Target, a glycosyltransferase family 2 protein from Phocaeicola coprocola (possibly one domain of it): MKLSIIVPMCNSEKYIRTCLDSLVKQDLCIDDYEIIIINYGSSDNSEEIVKEYMKQYPQILLYSQENGGQSKARNKGISLARGQYVCLVHSPYN

Starting binder, a nanobody of 114 residues: QVQLQESGGGLVQAGGSLRLSCAASGSDISDYYVGWYRQAPGKQREFVAISDGRSPYYAGSVKGRFTISRDNAKNTVYLQMNSLEPEDTAVYYCNVRRPGSNYWGQGTQVTVSA

Structure prediction before any mutation:
């Protein structure tokens, strides 16, 4: 595992699809990177959109938690990450 | 490290049923995402089912006919396949993954005759 991409996500239904489209186009083997989505209290279609992508892209992993803020979600994603390098991506939200 | 061994494939007539098994060894997979994919000759590997231990997801073509499940005590993933159609003919692959780990089985052949 070379790269972990951490995406904290809350109420991002307008943007998460565009974000995921860019992330799945990495020039890396599927086994060399992971996309870790931390859904923290979304009430919109954000979670369903991510699950749709997980059907096609096995490198995407989804973990849900209560809304304790973006920093807590980011820290959860970092604690899960196992890549040699870690990249933090923010999905725009309200 | 996880090693996956699929079994339960074979030849079956249309309308029949099969239960695929995927035995995991090396590590406990209870906290992994588990899934099934399939590849027909000359086609790309396609999604069949995935489970995170909550609500499973299915490809539209298999929804209502296939059921993914797991037995954590046996460290094993299952795919119950009912009402099989010739279009279900493929090699079926088990997948388990979590952060830092993404493992595939060698596949089991399922052939559905008219």
């Amino acid at each position: 595992m070379k790269l972990s991409i951490i995406v904290p996500m809350c109420n991002s239904e307008k943007y998460i699809r565009t974000c995921l489209d860019s992330l799945v186009k990495q020039d890396l083997c599927i086994d060399d990177y992971e996309i870790i989505i931390i859904n923290y209290g979304s009430s919109d279609n954000s979670e369903e959109i991510v699950k749709e992508y997980m059907k096609q892209y096995p490198q995407i992993l989804l973990y849900s938690q209560e809304n304790g803020g973006q920093s807590k979600a980011r820290n959860k994603g970092i604690s899960l990450a196992r890549g040699q390098y870690v990249c933090l991506v923010h999905s725009p939200y309200n | 490290q996880v090693q996956l061994q699929e079994s339960g494939g074979g030849l079956v007539q249309a309308g029949g049923s099969l239960r695929l098994s995927c035995a995991a060894s090396g590590s406990d997979i209870s906290d992994y995402y588990v899934g099934w994919y399939r590849q027909a000759p000359g086609k790309q590997r396609e999604f069949v089912a995935i489970s995170d231990g909550r609500s499973p997801y299915y490809a539209g073509s298999v929804k209502g006919r296939f059921t993914i499940s797991r037995d954590n005590a046996k460290n094993t993933v299952y795919l119950q396949m009912n009402s099989l159609e010739p279009e279900d003919t493929a090699v079926y692959y088990c997948n388990v993954r979590r952060p830092g780990s993404n493992y595939w089985g060698q596949g089991t052949q399922v052939t559905v005759s008219a």

The site spans the target's helical Lys51, Met54 and Lys55, the loop around Pro58, and the strand from Ile60 to Tyr63, with Ile36 and Leu80 nearby. Residues are numbered sequentially along each chain, not by an antibody scheme. All structures and binding effects described here are computed, not measured.

## Candidate 1: position 97

What does threonine in place of the binder's Arg97 do? This CDR3 arginine hydrogen-bonds to the backbone of target Pro58 and lies against Pro58 and Leu61.

Result: Predicted binding is far weaker, and the model finds no reliable placement for the binder. Threonine probably cannot reproduce arginine's combination of reach, packing and hydrogen bonding.

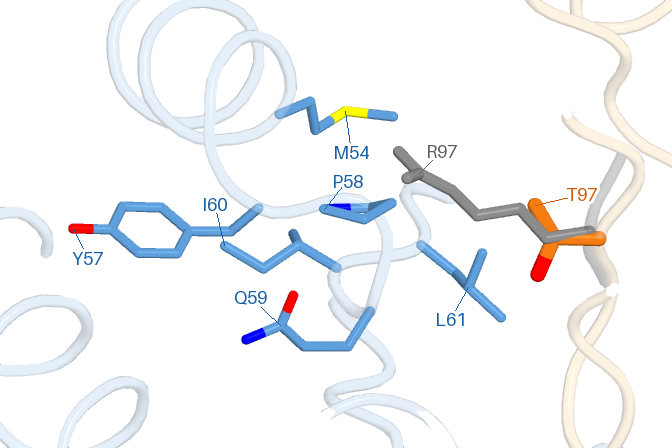
Threonine in place of Arg97 near target Pro58 and Leu61, with the old side chain gray, the new one orange and target residues blue. These views use one predicted model apiece and draw its polar contacts as dashes; the description keeps to bonds found in a majority of the models.

## Candidate 2: position 54

How does lysine fare in place of the binder's Arg54, a CDR2 residue that only grazes target Ser64?

Result: Predicted binding is essentially unchanged, and the starting design stays. Lysine makes no lasting contact, but it keeps the charge, and there was apparently little to lose.

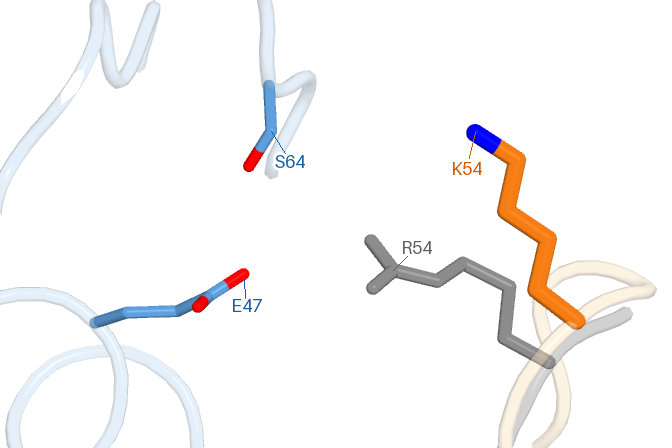
Lysine in place of Arg54, with target Glu47 and Ser64.

## Candidate 3: position 101

What follows from glycine in place of the binder's Ser101, a CDR3 residue with no persistent target contact?

Result: The modelled interface improves, making this the best design so far. Glycine makes no steady contact either, but binder Arg97 gains a hydrogen bond to the backbone of target Met54. Glycine allows backbone angles that serine disfavors, which may let the loop settle differently.

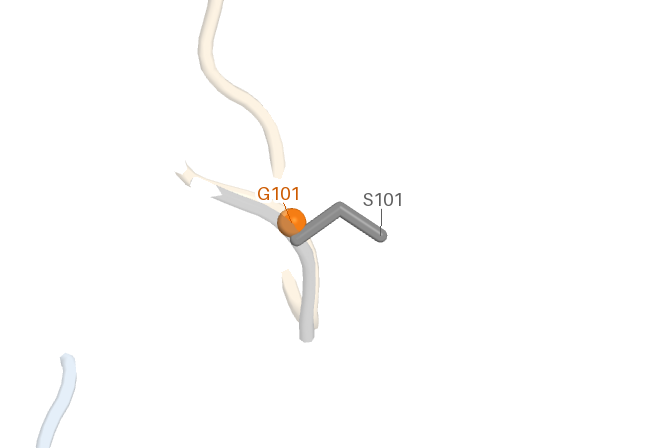
Glycine in place of Ser101, with no target residue close enough to draw.

## Candidate 4: position 97

What about glycine in place of the binder's Arg97, which now bonds to the backbone of target Met54 and Pro58 and rests on Pro58 and Leu61?

Result: The substitution is expected to hurt and is dropped. Only faint contact with Leu61 remains, so losing the side chain's bonds and packing is the likely cost. The contacts do not explain why glycine does less harm than threonine did.

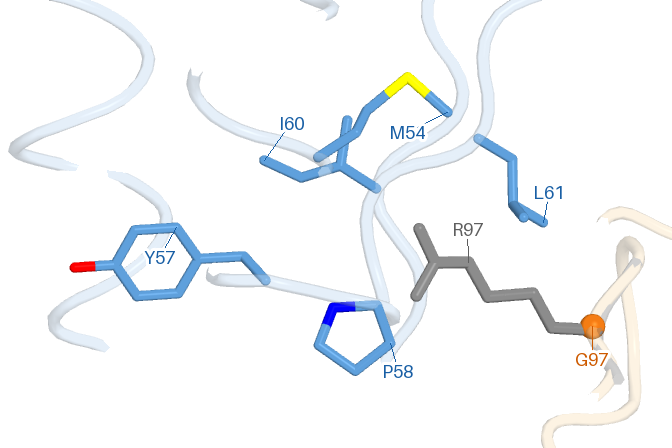
Glycine in place of Arg97, with target Met54, Pro58 and Leu61.

## Candidate 5: position 98

Does lysine in place of the binder's Arg98 matter? This CDR3 arginine brushes target Glu34, Leu61 and Tyr63.

Result: The computed effect is about neutral, and arginine stays. Lysine still brushes Glu34 and Leu61, suggesting that either long, positive side chain suits this marginal position.

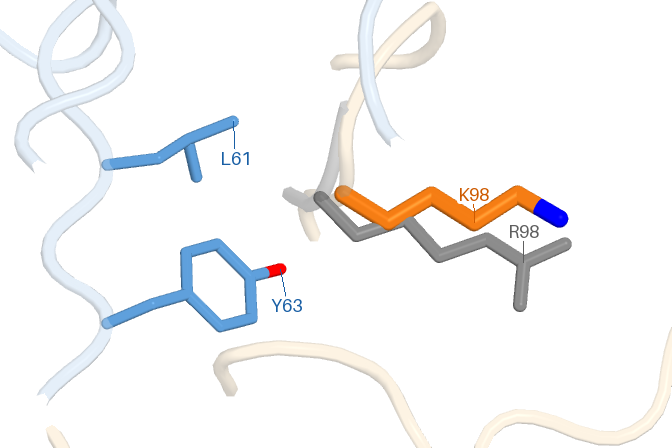
Lysine in place of Arg98, with target Leu61 and Tyr63.

## Candidate 6: position 100

What happens with threonine in place of the binder's Gly100, whose backbone in CDR3 hydrogen-bonds to target Glu34?

Result: The candidate is much less likely to bind, by the model, and has no dependable bound arrangement. A branched side chain may crowd the target or disfavor a turn that glycine permits.

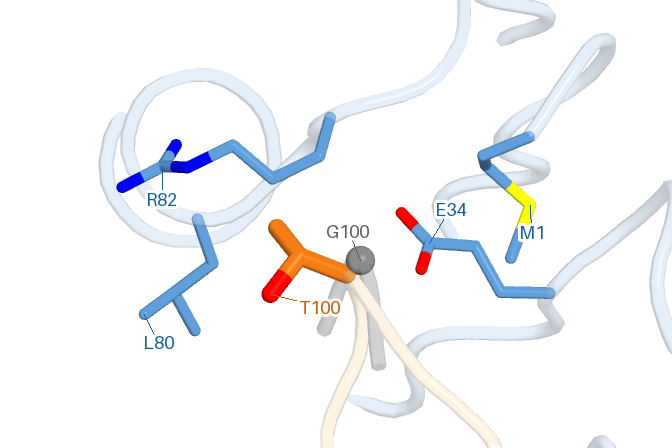
Threonine in place of Gly100, overlaid on the earlier pose, with target Glu34, Leu80 and Arg82.

## Candidate 7: position 33

How does arginine do in place of the binder's Tyr33? This CDR1 tyrosine rests on target Met54 and hydrogen-bonds to the backbone of Leu62.

Result: The modelled interface deteriorates sharply, leaving no trustworthy docking position. A flexible, charged side chain is probably a poor replacement for a ring on this nonpolar patch, especially with target Lys51 nearby.

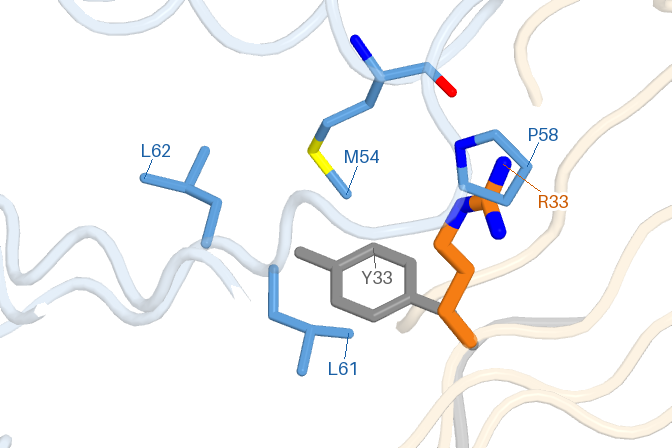
Arginine in place of Tyr33, overlaid on the earlier pose, with target Met54, Leu61 and Leu62.

## Candidate 8: position 97

What does glutamine do in place of the binder's Arg97, with its backbone bonds to target Met54 and Pro58 and its packing on Pro58 and Leu61?

Result: This is computed to be strongly unfavorable, and the binder's placement becomes uncertain. Glutamine can donate hydrogen bonds, but it is shorter and uncharged, and may not span the same backbone oxygens.

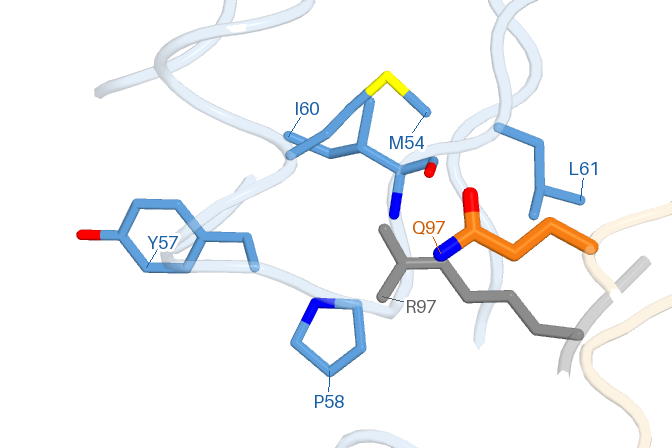
Glutamine in place of Arg97, with target Met54, Pro58 and Leu61.

## Candidate 9: position 97

And serine in place of the binder's Arg97, which engages those same target residues?

Result: Predicted binding is much weaker, with no convincing complex, so arginine remains. A small hydroxyl side chain presumably can neither reach the target backbone nor cover Leu61.

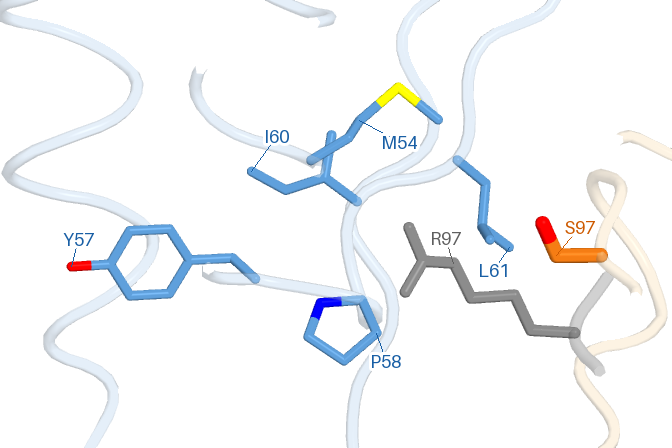
Serine in place of Arg97, with target Met54, Pro58 and Leu61.

## Candidate 10: positions 57 and 98

What comes of aspartate in place of the binder's Tyr57, together with lysine in place of Arg98? The CDR2 tyrosine packs and hydrogen-bonds with target Lys51, while the arginine skims Glu34, Leu61 and Tyr63.

Result: The pair is expected to help, and both substitutions enter the best design so far. Asp57 lies against target Lys55 and forms a salt bridge with it, while Lys98 stays peripheral. Binder Arg97 adds a bond to the Ile60 backbone and Asn102 meets Pro58, although Pro99 loses Ile36. Since Lys98 alone was neutral, the aspartate and its charge pairing are the likelier cause.

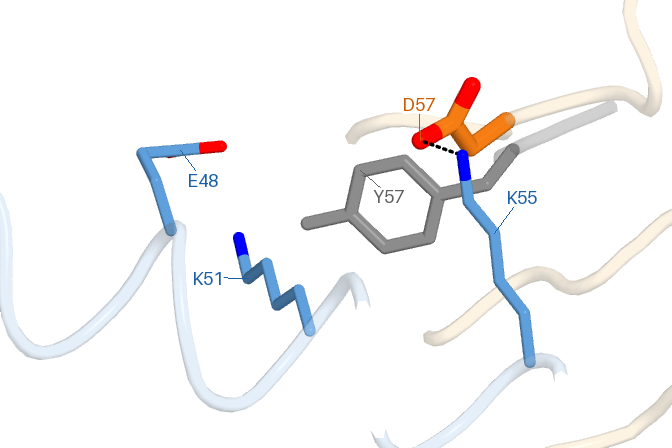
Aspartate in place of Tyr57, with target Glu48, Lys51 and Lys55.

## Candidate 11: position 33

What is the effect of tryptophan in place of the binder's Tyr33, which contacts target Met54 and Leu62 and bonds to the Leu62 backbone?

Result: Predicted binding holds about level, and tyrosine is retained. Tryptophan preserves those interactions and also reaches Lys51, while binder Arg97 gains a bond to the backbone of target Tyr57. Either large ring with a hydrogen-bond donor seems to fit.

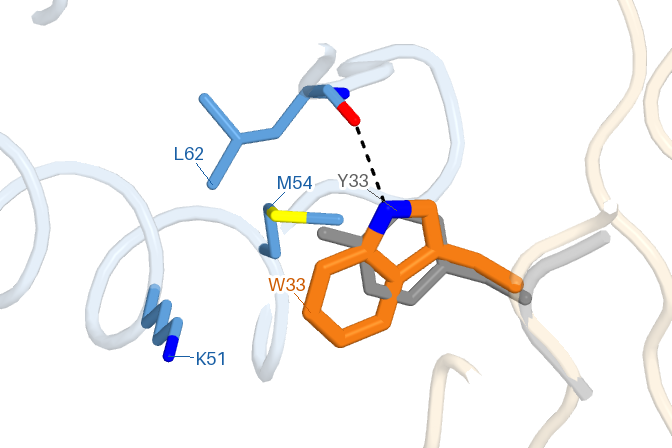
Tryptophan in place of Tyr33, with target Lys51, Met54 and Leu62.

## Candidate 12: positions 98 and 99

How does the binder respond to tryptophan in place of Lys98 and lysine in place of Pro99? Lys98 grazes target Glu34 and Leu61, while the CDR3 proline nestles against Leu61, Tyr63 and Leu80.

Result: The modelled interface deteriorates, and neither is kept. Trp98 finds no stable contact, and Lys99 only skims Leu62 and Tyr63. The binder shifts, picking up contacts with target Ile30, Lys51 and Pro58, but its Tyr33 loses Leu62 and its Gly100 loses Glu34. Losing proline's rigid, nonpolar ring is a plausible cause, though the substitutions cannot be separated.

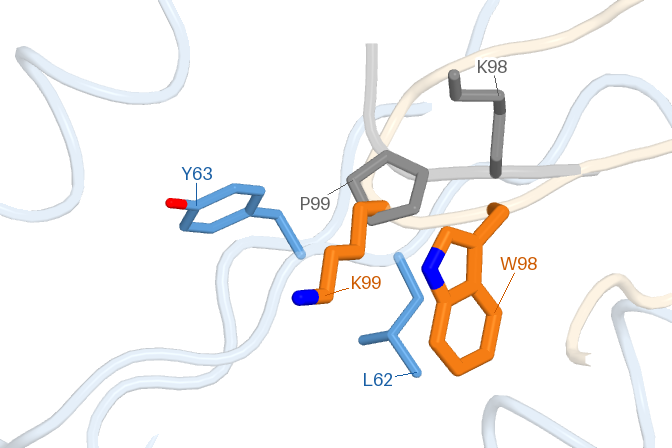
Tryptophan in place of Lys98 and lysine in place of Pro99, with the old binder overlaid on the new pose, near target Leu62 and Tyr63.

## Candidate 13: positions 97 and 100

What about valine in place of the binder's Arg97, with lysine in place of Gly100? The arginine bonds to the backbone of target Met54 and Ile60 and packs against Met54, Pro58 and Leu61; the glycine's backbone bonds to Glu34.

Result: The combination is expected to hurt badly, and the model cannot place the binder with confidence. Valine's side chain cannot hydrogen-bond, and lysine adds bulk where there was none. Either could be responsible, as both positions were sensitive on their own.

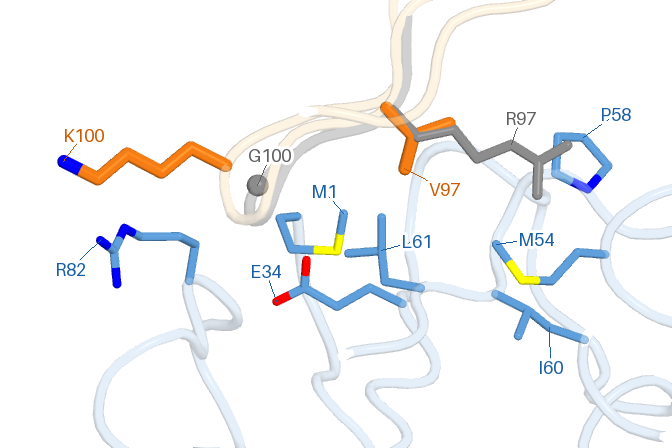
Valine in place of Arg97 and lysine in place of Gly100, overlaid on the earlier pose, with target Glu34, Met54, Pro58 and Ile60.

## Candidate 14: position 28

Does asparagine in place of the binder's Asp28 change anything? This CDR1 residue has no consistent contact with the target.

Result: Predicted binding is stronger, and this becomes the best design so far. Asparagine removes a negative charge but also has no steady target partner, so the contacts leave the gain unexplained.

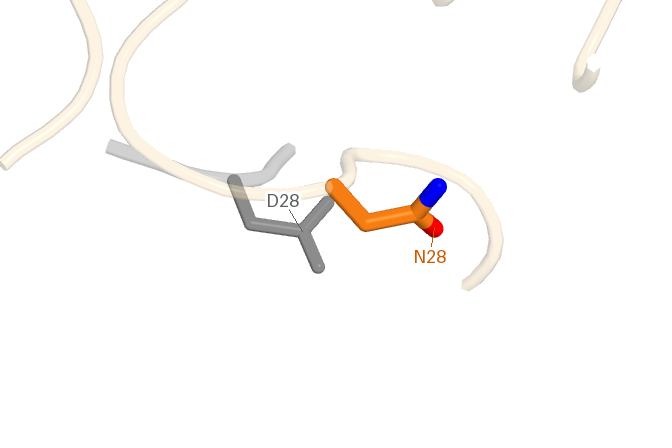
Asparagine in place of Asp28, with no target residue near enough to show.

## Candidate 15: position 33

How does histidine fare in place of the binder's Tyr33, currently resting on target Met54 and Leu62?

Result: The substitution is computed to be unfavorable, so tyrosine stays. Histidine touches the same residues, while binder Arg97 trades its backbone bond with Pro58 for one with target Tyr57. The smaller, more polar ring may cover this patch less well than tyrosine or tryptophan.

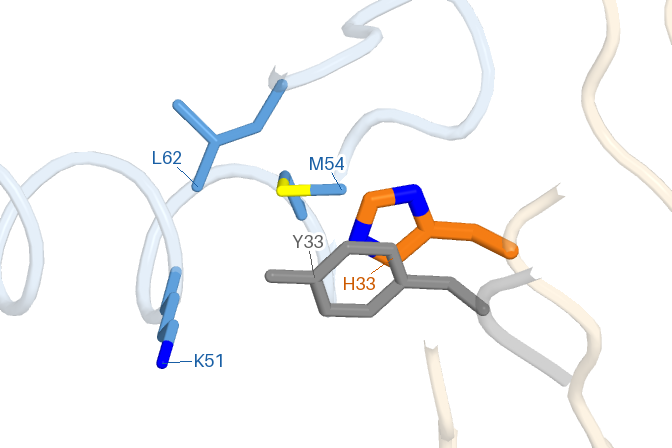
Histidine in place of Tyr33, with target Lys51, Met54 and Leu62.

## Candidate 16: positions 57 and 102

What follows from tyrosine in place of the binder's Asp57 and histidine in place of Asn102? The aspartate pairs with target Lys55; the CDR3 asparagine bonds to the Pro58 backbone and touches Leu61.

Result: The model sees little difference, and neither is adopted. The restored tyrosine lies against Lys51 and Lys55 and hydrogen-bonds to Lys55. His102 contacts Ile30, Pro58 and Gln59 and bonds to Asp31, while binder Arg97 switches a backbone bond from Pro58 to target Tyr57. The new interactions may offset the lost ones.

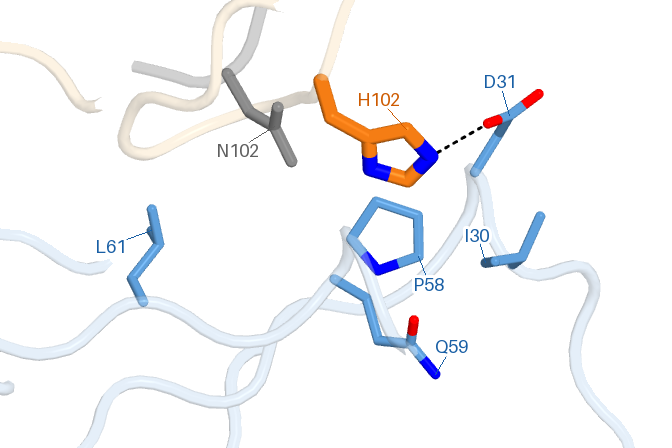
Histidine in place of Asn102, with target Ile30, Asp31, Pro58 and Gln59.

## Candidate 17: positions 98 and 102

What do arginine in place of the binder's Lys98 and phenylalanine in place of Asn102 do together? The lysine brushes target Leu61; the asparagine rests on Leu61 and bonds to the Pro58 backbone.

Result: Predicted binding is far weaker, and both are discarded. Arg98 remains marginal, and Phe102 packs against Pro58 and Gln59 without a hydrogen bond. Binder Arg97 exchanges its Ile60 backbone bond for one to target Tyr57. Arginine and lysine were interchangeable at 98 earlier, so suspicion falls on phenylalanine, which lacks the polar groups of asparagine and histidine.

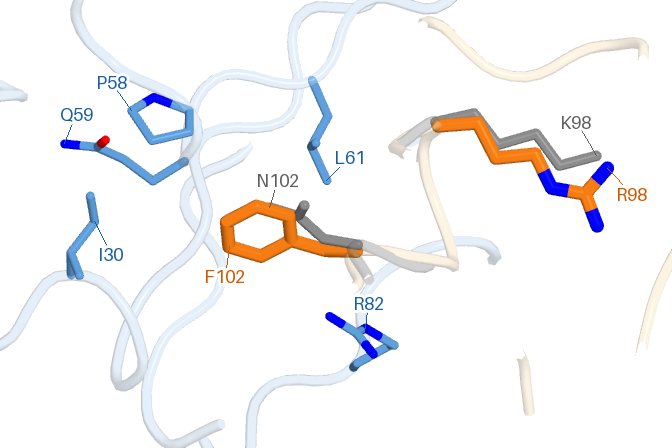
Arginine in place of Lys98 and phenylalanine in place of Asn102, with target Pro58, Gln59 and Leu61.

## Candidate 18: positions 97 and 103

What happens with histidine in place of the binder's Arg97 and asparagine in place of Tyr103? The arginine bonds to the backbone of target Met54, Pro58 and Ile60 and packs against Met54, Pro58 and Leu61; the CDR3 tyrosine has no regular partner.

Result: The candidate is less likely to bind, by the model, and is set aside. His97 keeps the packing and the Ile60 bond but loses the Met54 and Pro58 bonds, while Asn103 makes no steady contact. At target Pro58, binder Asn102 loses its bond and Tyr37 gains a contact. The thinner bonding network probably matters, though Asn103 may contribute.

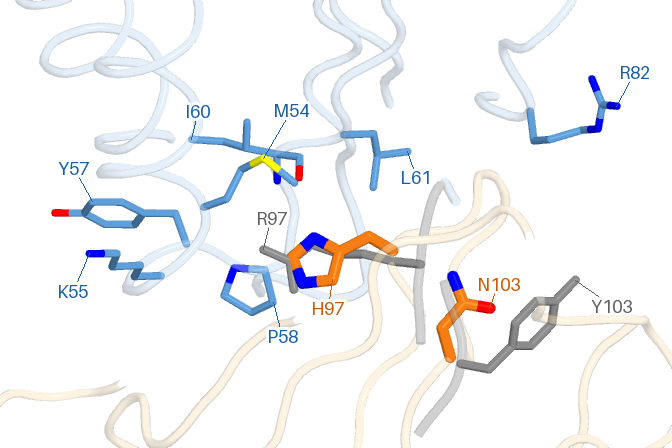
Histidine in place of Arg97 and asparagine in place of Tyr103, with target Met54, Pro58, Ile60 and Leu61.

## The overall best design

Candidate 14 is the overall best, carrying Asn28, Asp57, Lys98 and Gly101. Its predicted binding is far stronger than the starting design's, with moderate confidence in the modelled interface.

Final sequence: QVQLQESGGGLVQAGGSLRLSCAASGSNISDYYVGWYRQAPGKQREFVAISDGRSPDYAGSVKGRFTISRDNAKNTVYLQMNSLEPEDTAVYYCNVRKPGGNYWGQGTQVTVSA

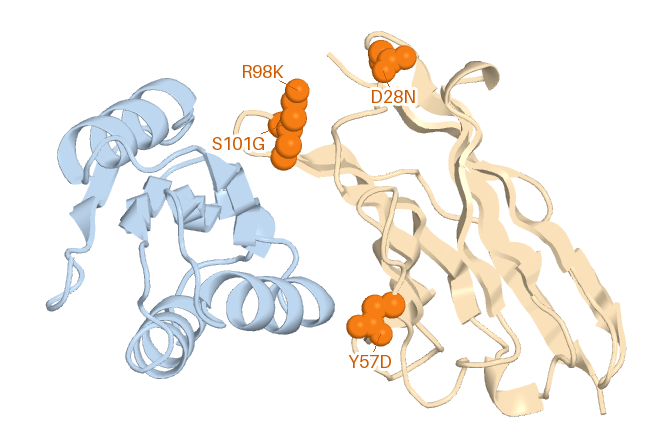
The final complex, with the target pale blue, the binder pale orange and side chains that differ from the start as orange spheres.

## What this target wants

The predictions favor a binder that hydrogen-bonds to exposed target backbone while covering the nonpolar surface beside it. Binder Arg97 does both, bonding to Met54, Pro58 and Ile60 and lying over Leu61, and every candidate replacing it loses ground. Binder Tyr37 and Asn102 add backbone bonds, and Trp104 rests on target Pro58.

For packing, the model prefers tyrosine or tryptophan at binder position 33, against target Met54 and Leu62. Binder Pro99 covers target Ile36, Leu61, Leu62, Tyr63 and Leu80, and appears worth keeping. Acidic residues suit the target's helical lysines: binder Asp52 pairs with Lys51, and Asp57 with Lys55, which binder Phe47 also touches. Glycine at binder positions 100 and 101 and asparagine at 28 are favored too, perhaps indirectly, while 54 and 98 accept lysine or arginine.

The predictions argue against replacing binder Arg97, adding bulk at 100, or putting arginine or histidine at 33. Less certainly, because they come from paired substitutions, they also disfavor lysine at 99 and a purely nonpolar ring at 102.